# Recognition of a halobacterial dCTP deaminase by an antibody Fv

The target was dCTP deaminase from Halobacteria: MDLTAFVDDLVYEPTQTESRGLDLTVDSILRVTESGRVDFGGGELDKAETEPVETEKRDPDDDYGWWELSAGVYLIEYNETLSVPEGMTLVLQTRDAVRTRGAFHPTLHLGTGESLDPVPLTVGAGGIKIKENARLSTVLAD

The starting design was an antibody Fv: VH: QVQLVQSGAEVKKPGASVKVSCKAFGYTFTSFSIHWVRQAPGQGLEWVGWINRYNGNTNYAQKFQGRVTMTRDTSISTAYMELSRLRSDDTAVYYCARANHTTQILRIWGQGTMVTVSS VL: DIQMTQSPSSVSASVGDRVTIACRASESLSMFLNWYQQRPGKAPQLLIYAVDVLRSGVPSRFSGSGSGTDFTLTINSLQPEDFATYYCQQNKKDPFTFGGGTKLEIK

Predicted structure:
């Protein structure tokens, strides 16, 4: 299946298609700073507050900087957008390389007409360093 | 449907100002930066400047410094470019274009706004 | 500022021909070079990004190549709809400058 037909705004397609699916890249990361709220009926739902995390270049001449994340919950905003076709489900998993390097996010299923909202990333006690445009997630057809 | 829809054509006299709008549809406006590019009749593309999605900071090409202001109103998903002290050589089509913050590749373009400056 | 120079400024070619357009930057660009197509009376459209990657929906007769300061757009087997002006642009650092353009006329 050519997953590139369902994904716009790729950063560099040849690298993003080297995996067992199509890898998505990070454009920005938000830190969760204050609690949200959930209930049974939906009338008392409240989103958590967030703030952008800034990157830092290790060398001023570098093309890209790094997010240096301590333990916590973050939201990933991707460079890419998804267009899920009729009758198909796309699956979003944490990229294999990421889950052994200090962070993970839930596996998500996206059906027809659903868009990719920011995805929660849990960062463990050891933290993680993430470069701008890093491949964080893999899209699969199911 | 992802698109950028710009305000209509303007005719201005030298010395006046113009403010062009660029309204975003079909995506989360604050997730992308907006660039402005102009094209004088029969000429090539000229980058004017951009507004950063994160902090609203702007950077302008040197020839427009002091005459251009780029702003946005996130409540209505609209970017603006205002050019002051207009001259006849500012006659051009002005485009807005959308880019991801870290890559700045101009993937989605507005239809353009013709600005004519004549006495 | 990074200066971008395109050549030729215009070219006439027949349907089926192979056309190449050159773009030179005043400093090394790494992967930060894009190509846009602009048909008469229309806004520019992204054709190629990151030097050599075709945007989705762009026909395979288009290709990009190059490295450092020298880049090339190639159209194999020219079609009538390829009549347009082509621009390179660097996205390495602001100001994000364009080349002067190459007008392709089909005869």
């Amino acid at each position: 299946m050519d997953l590139t037909a369902f994904v716009d705004d790729l950063v560099y397609e040849p690298t993003q298609t080297e995996s067992r699916g199509l890898d998505l890249t990070v454009d920005s990361i938000l830190r969760v700073t204050e609690s949200g709220r959930v209930d049974f009926g939906g009338g008392e739902l409240d989103k958590a507050e967030t703030e952008p995390v800034e990157t830092e270049k290790r060398d001023p001449d570098d093309d890209y900087g790094w997010w240096e994340l301590s333990a916590g919950v973050y939201l990933i905003e991707y460079n890419e957008t998804l267009s899920v076709p009729e009758g198909m489900t796309l699956v979003l998993q944490t990229r294999d390389a990421v889950r052994t390097r200090g962070a993970f996010h839930p596996t998500l299923h996206l059906g027809t007409g659903e868009s990719l909202d920011p995805v929660p990333l849990t960062v463990g006690a050891g933290g993680i360093k993430i470069k701008e445009n890093a491949r964080l997630s893999t899209v699969l057809a199911d | 449907q992802v698109q950028l829809v710009q305000s209509g054509a303007e005719v201005k006299k030298p010395g006046a100002s113009v403010k062009v709008s660029c309204k975003a549809f079909g995506y989360t406006f604050t997730s992308f930066s907006i660039h402005w590019v102009r094209q004088a009749p029969g000429q090539g593309l000229e980058w004017v400047g951009w507004i950063n999605r994160y902090n609203g900071n702007t950077n302008y090409a040197q020839k427009f410094q002091g005459r251009v202001t780029m702003t946005r109103d996130t409540s209505i998903s609209t970017a603006y470019m205002e050019l002051s002290r207009l001259r006849s050589d500012d006659t051009a089509v002005y485009y807005c274009a959308r880019a991801n913050h870290t890559t700045q590749i101009l993937r989605i373009w507005g239809q353009g706004t013709m600005v004519t400056v004549s006495s | 500022d990074i200066q971008m120079t395109q050549s030729p400024s215009s070219v006439s070619a027949s349907v089926g021909d192979r056309v190449t357009i050159a773009c030179r930057a005043s400093e090394s660009l790494s992967m930060f070079l894009n190509w846009y197509q602009q048909r008469p009376g229309k806004a520019p459209q992204l054709l190629i990004y990151a030097v050599d990657v075709l945007r989705s929906g762009v026909p395979s007769r288009f290709s990009g190549s190059g490295s450092g300061t020298d880049f090339t757009l190639t159209i194999n087997s020219l079609q009538p709809e390829d009549f347009a002006t082509y621009y390179c642009q660097q996205n390495k650092k602001d100001p994000f400058t364009f080349g002067g353009g190459t007008k392709l006329e089909i005869k």

The site was acidic and made largely of loops. In the starting complex, VH R98 and VH R107 formed salt bridges with target D9, while VH R53 paired with target D27 and E77. The light chain covered target L10, V11, Y12 and P14, and also reached the loop bearing D63 and Y64.

Binder residues carry the prefix VH or VL, and unprefixed residues belong to the target. Numbering is sequential along each chain. All structures and binding outcomes were computed, and none was measured.

## 1. VH R107M/VL M31L

Introduced into the starting design, VH R107M/VL M31L was a large setback for predicted binding. VH R107, in CDR-H3, had lain against D9, formed a salt bridge with it and hydrogen-bonded to the L10 backbone. VL M31, in CDR-L1, had rested on Y12. The candidate could not be placed reliably on the target. Methionine can reproduce neither polar interaction of the arginine, a plausible cause, although the two substitutions were not separated.

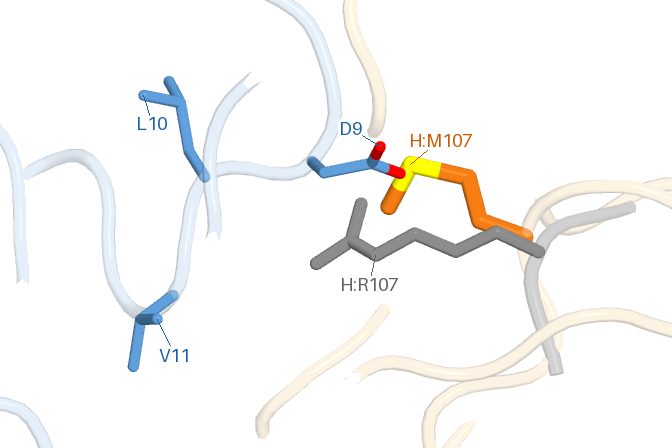
VH R107M is shown near D9, L10 and V11, with the old side chain gray, the new one orange and target residues blue. Each close-up shows one of several predicted models, with close polar atoms joined by dashes; a bond that most other predictions lack is treated as absent in the text.

## 2. VL S30R

VL S30R greatly weakened predicted affinity for the target. The CDR-L1 serine had only grazed D63, and with arginine in its place no dependable binding geometry emerged. A positive charge near an aspartate looks attractive, but a long side chain also needs room and a suitable approach. The contacts did not establish the cause of the loss.

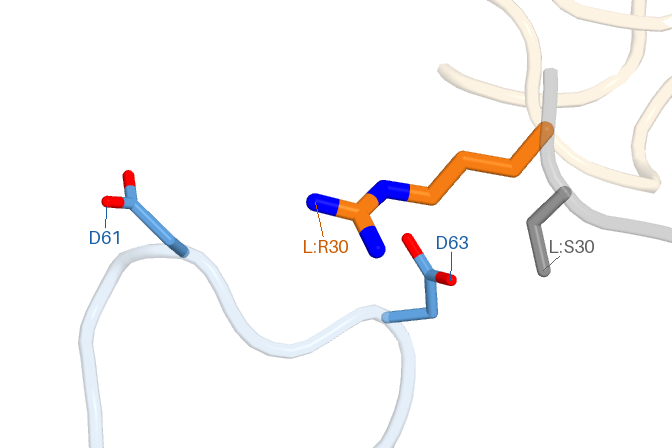
VL S30R is shown beside target D61 and D63.

## 3. VL Y49L

The VL Y49L substitution was predicted to leave the binder far less able to bind. This framework tyrosine had packed against L10 and V11 and hydrogen-bonded to the L10 backbone. The candidate's position on the target was uncertain, but the shorter, branched leucine probably could not replace the broad surface and reach of the ring.

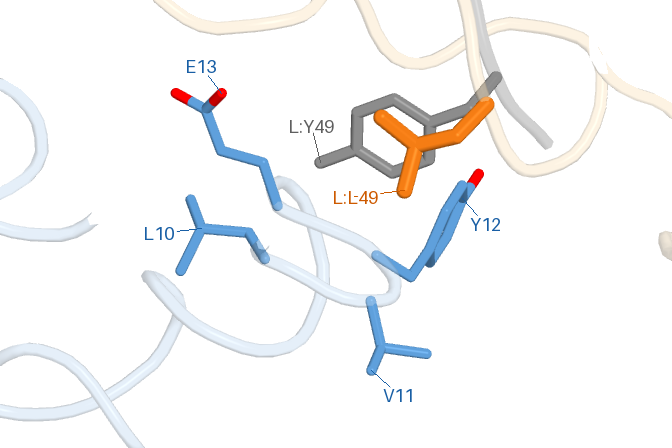
VL Y49L is shown with target L10, V11, Y12 and E13.

## 4. VH N100S/VL V53Y

With VH N100S/VL V53Y, modelled engagement with the target faded sharply. VH N100, in CDR-H3, had hydrogen-bonded to the N79 backbone, and VL V53, in CDR-L2, had sat against Y12 and P14. No convincing complex was obtained. Serine may have been too short for the bond, or tyrosine too bulky for the valine's place. The starting design remained the best so far.

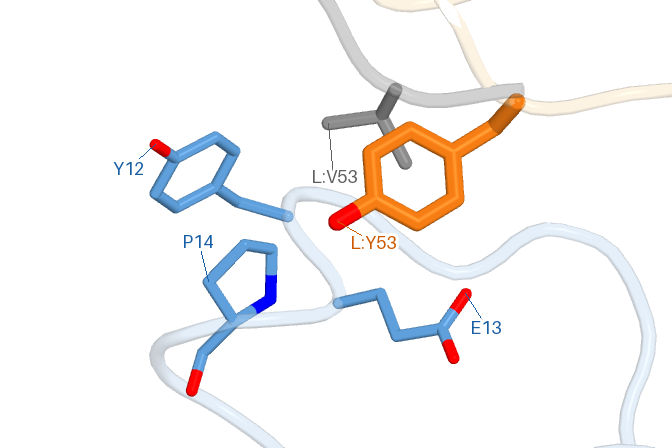
VL V53Y is shown near target Y12, E13 and P14.

## 5. VH S31N/VL K92R

For VH S31N/VL K92R, predicted affinity increased relative to the best design so far. In CDR-L3, VL K92 had scarcely reached D63, whereas the arginine packed against it and formed a salt bridge. In CDR-H1, VH S31 had brushed D27 and E77, and the asparagine brushed only E77.

Elsewhere, VH F32 gained packing against D9 and VH T102 a hydrogen bond to N79, while VL Y49 lost its L10 bond and V11 packing. Arginine's flat guanidinium group suits a carboxylate, making the new salt bridge an appealing explanation, but neither substitution was tested alone. Both were carried forward.

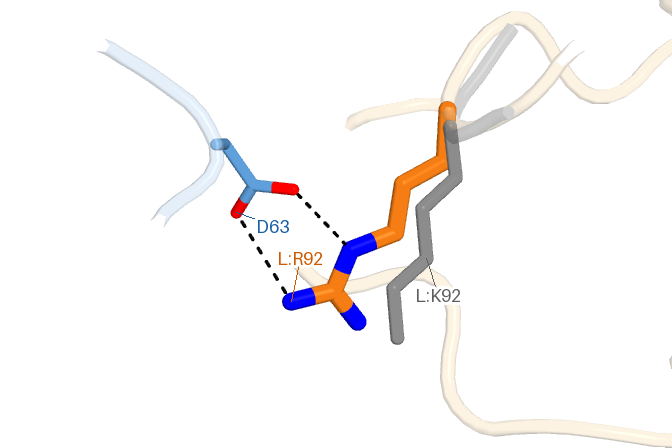
VL K92R is shown beside target D63.

## 6. VH R53Y/VH R107N

After VH R53Y/VH R107N, computed binding moved steeply downward from the best design so far. VH R53, in CDR-H2, had formed salt bridges with D27 and E77 and a hydrogen bond to S28, while VH R107 had held D9 and the L10 backbone. The candidate had no trustworthy bound arrangement. Removing positive charge opposite two acidic patches at once was a likely reason.

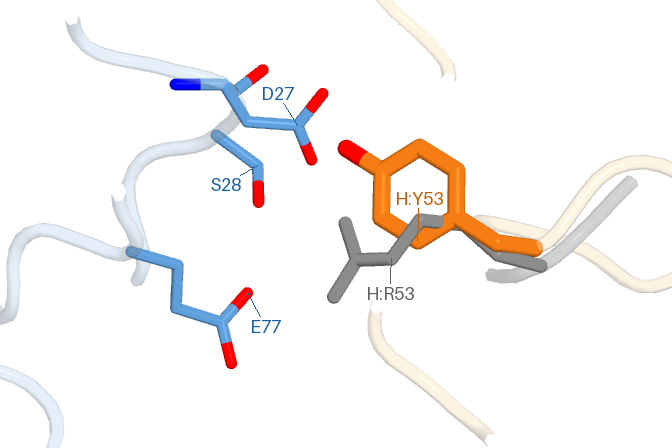
VH R53Y is shown with target D27, S28 and E77, the candidate laid onto the earlier design's pose.

## 7. VH H101K

Introduced into the binder, VH H101K was an improvement for predicted binding. In the best design so far, this CDR-H3 histidine had made only marginal contact with D27. Lysine packed against D27 and N79 and hydrogen-bonded to the backbone of Y78, in a strand. Its flexible chain and terminal amine probably suited this acidic surface better than a short, rigid ring.

The neighbouring VH N100 gained packing against D9 and a bond to the L10 backbone, and VH T102 settled against N133. Meanwhile VH F32 lost its D9 packing, and VH R53 lost its S28 bond and E77 salt bridge. The substitution was kept.

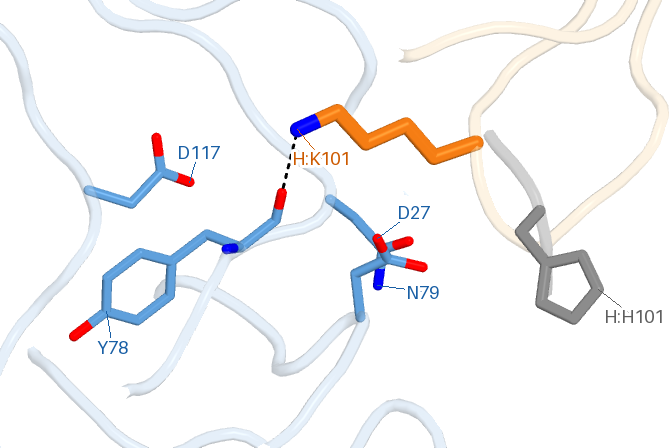
VH H101K is shown among target D27, Y78, N79 and D117.

## 8. VH R53Y

On its own, VH R53Y weakened predicted affinity. The arginine's salt bridge with D27 became a tyrosine hydrogen bond. VH Y54 gained packing against P52, but VH N100 lost its L10 backbone bond and VH K101 its packing against N79. A neutral hydroxyl appeared to be a poorer partner for this aspartate than a charged group, and the arginine stayed.

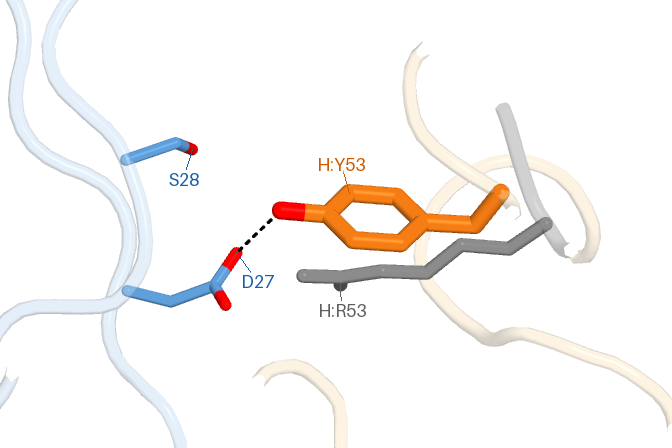
VH R53Y is shown beside target D27 and S28.

## 9. VL F32Y/VL Y49F

The VL F32Y/VL Y49F candidate was predicted to be far less able to bind. VL F32, in CDR-L1, had packed against D63 and Y64, while VL Y49 by then only skimmed the stretch from L10 to E13. One hydroxyl was added and another removed, and the complex could no longer be modelled with confidence. The earlier contacts did not reveal which of these seemingly conservative changes mattered.

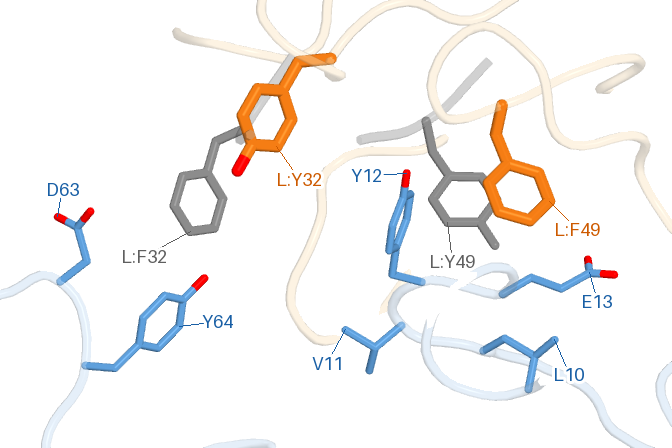
VL F32Y/VL Y49F is shown with target L10 through E13, D63 and Y64.

## 10. VH T102N

With VH T102N, modelled engagement remained about steady. The CDR-H3 threonine had hydrogen-bonded to D27 and N79 and packed against N133, whereas asparagine hydrogen-bonded to all of them. Either compact polar side chain seemed able to serve this polar patch. With no clear advantage to the exchange, threonine was retained.

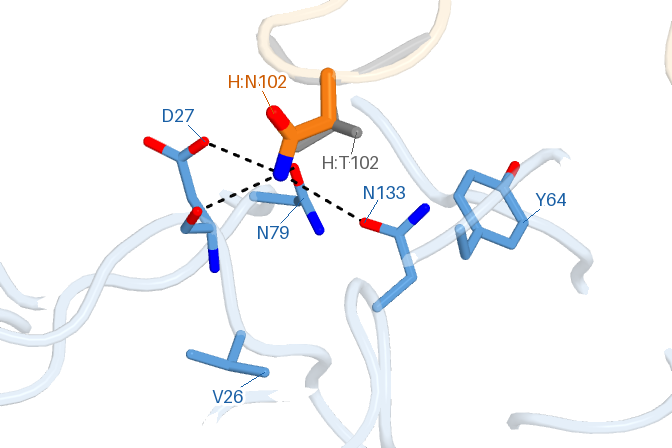
VH T102N is shown among target V26, D27, Y64, N79 and N133.

## 11. VH R107I

For VH R107I, predicted affinity decreased relative to the best design so far. Arginine's packing and salt bridge with D9, along with its L10 backbone bond, gave way to a glancing contact with D9. VH N100 also lost its bond to L10. Isoleucine offers neither charge nor a side-chain hydrogen-bond donor, which probably accounted for the decline.

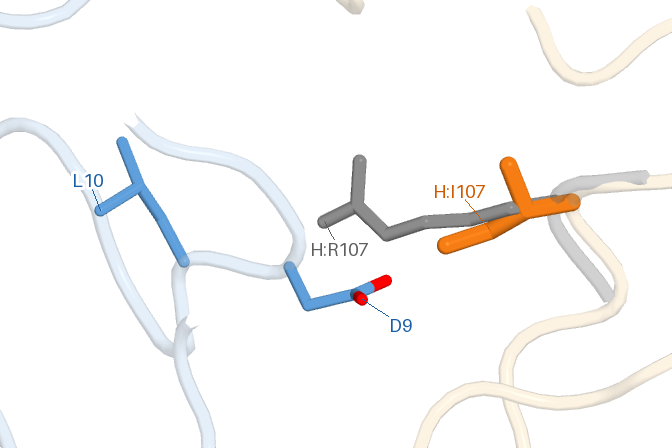
VH R107I is shown beside target D9 and L10.

## 12. VH R107F

After VH R107F, computed binding fell far below that of the best design so far. Phenylalanine only brushed D9 and L10, the residues arginine had held. VH N100 again lost its L10 bond, and VH T102 lost its hydrogen bonds to D27 and N79, though it gained packing against N79. This wider disturbance suggested that the ring unsettled CDR-H3 in addition to removing its charge at this position.

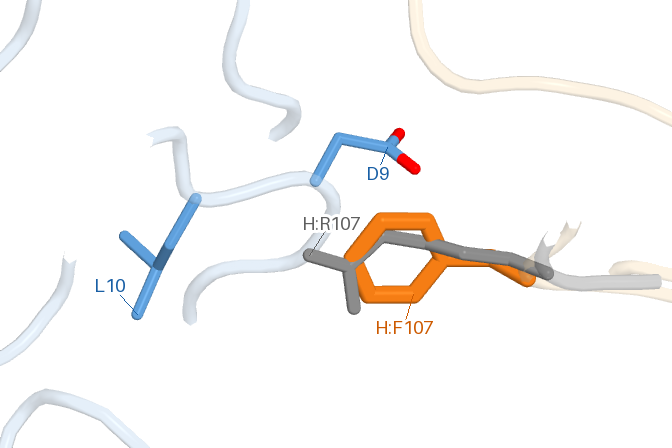
VH R107F is shown next to target D9 and L10.

## 13. VH Y54N/VH K101I

Introduced together, VH Y54N/VH K101I were a large setback for predicted binding. VH Y54, in CDR-H2, had lightly touched D27, and asparagine made no consistent target contact. VH I101 merely grazed D27, lacking the lysine's packing and Y78 backbone bond.

VH N100 exchanged its D9 and L10 contacts for a bond to the N79 backbone, VH T102 lost its N133 packing, and VH R53 regained its S28 bond. Much of this reversed the changes seen with candidate 7, pointing to the missing lysine, although a contribution from VH Y54N could not be excluded.

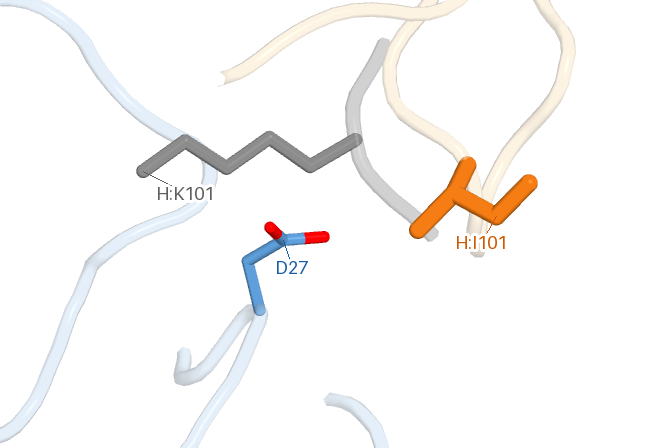
VH K101I is shown beside target D27, the old binder laid onto the new pose.

## 14. VL V53R

VL V53R severely weakened predicted affinity. Valine had offered a compact nonpolar surface to Y12 and the helical P14, and the arginine candidate found no well-defined placement. A long, charged side chain may have been hard to accommodate against these rings. Crowding would also fit the tyrosine in candidate 4.

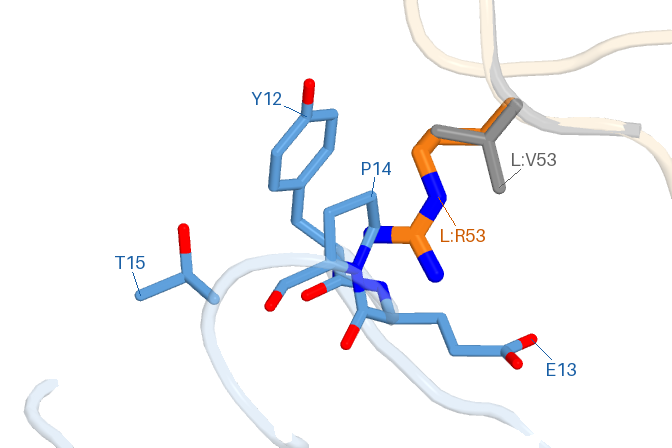
VL V53R is shown with target Y12, E13, P14 and T15, the candidate laid onto the earlier design's pose.

## 15. VL V53A

The VL V53A substitution was predicted to leave the binder better able to bind. Alanine preserved the packing against Y12 and P14, and the adjacent VL D52 now packed against Y12 too. A smaller side chain may have let CDR-L2 approach more closely, consistent with the losses in both candidates that enlarged this position. The substitution was kept.

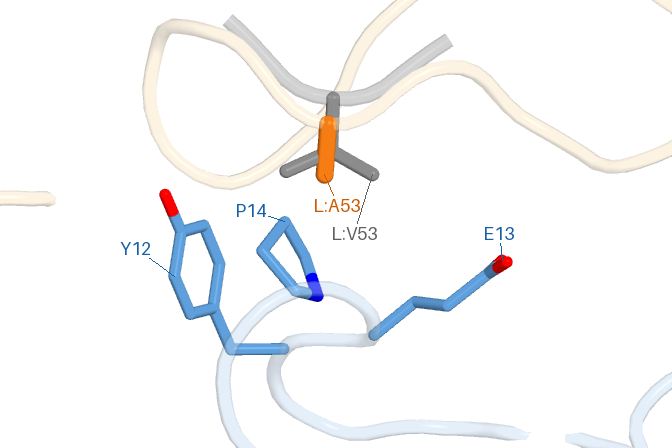
VL V53A is shown near target Y12, E13 and P14.

## What the target wants from a binder

Candidate 15 was the best design overall, with far better predicted binding than the start and a confidently modelled interface. It carried VH S31N/VH H101K/VL V53A/VL K92R: VH: QVQLVQSGAEVKKPGASVKVSCKAFGYTFTNFSIHWVRQAPGQGLEWVGWINRYNGNTNYAQKFQGRVTMTRDTSISTAYMELSRLRSDDTAVYYCARANKTTQILRIWGQGTMVTVSS VL: DIQMTQSPSSVSASVGDRVTIACRASESLSMFLNWYQQRPGKAPQLLIYAVDALRSGVPSRFSGSGSGTDFTLTINSLQPEDFATYYCQQNRKDPFTFGGGTKLEIK

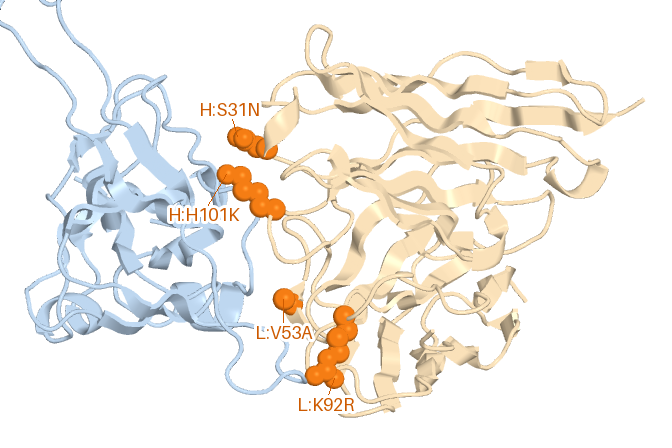
The whole final complex is shown with the target pale blue, the binder pale orange and side chains that differ from the start as orange spheres.

The predictions favored positive side chains placed at particular aspartates: VH R98 and VH R107 at D9, VH R53 at D27, and VL R92 at D63, the last supported only as part of a pair. They also favored lysine at VH 101, reaching the Y78 backbone, and a compact hydrogen-bonding residue, threonine or asparagine, at VH 102.

Around Y12 and P14, the preference was for close packing. A small residue at VL 53 lay against both, while VL M31, VL Y49, VL A50 and VL D52 surrounded Y12. In the final model, VL D52 also hydrogen-bonded to Y12 and VL Y49 to the E13 backbone, and the VL F32 ring covered D63 and Y64.

The predictions argued against neutral replacements for VH R53 and VH R107, bulk at VL 53, leucine at VL 49, and the paired aromatic swap at VL 32 and VL 49. Despite the acidic site, added positive charge was favored only selectively, since arginine at either VL 30 or VL 53 sharply reduced predicted binding.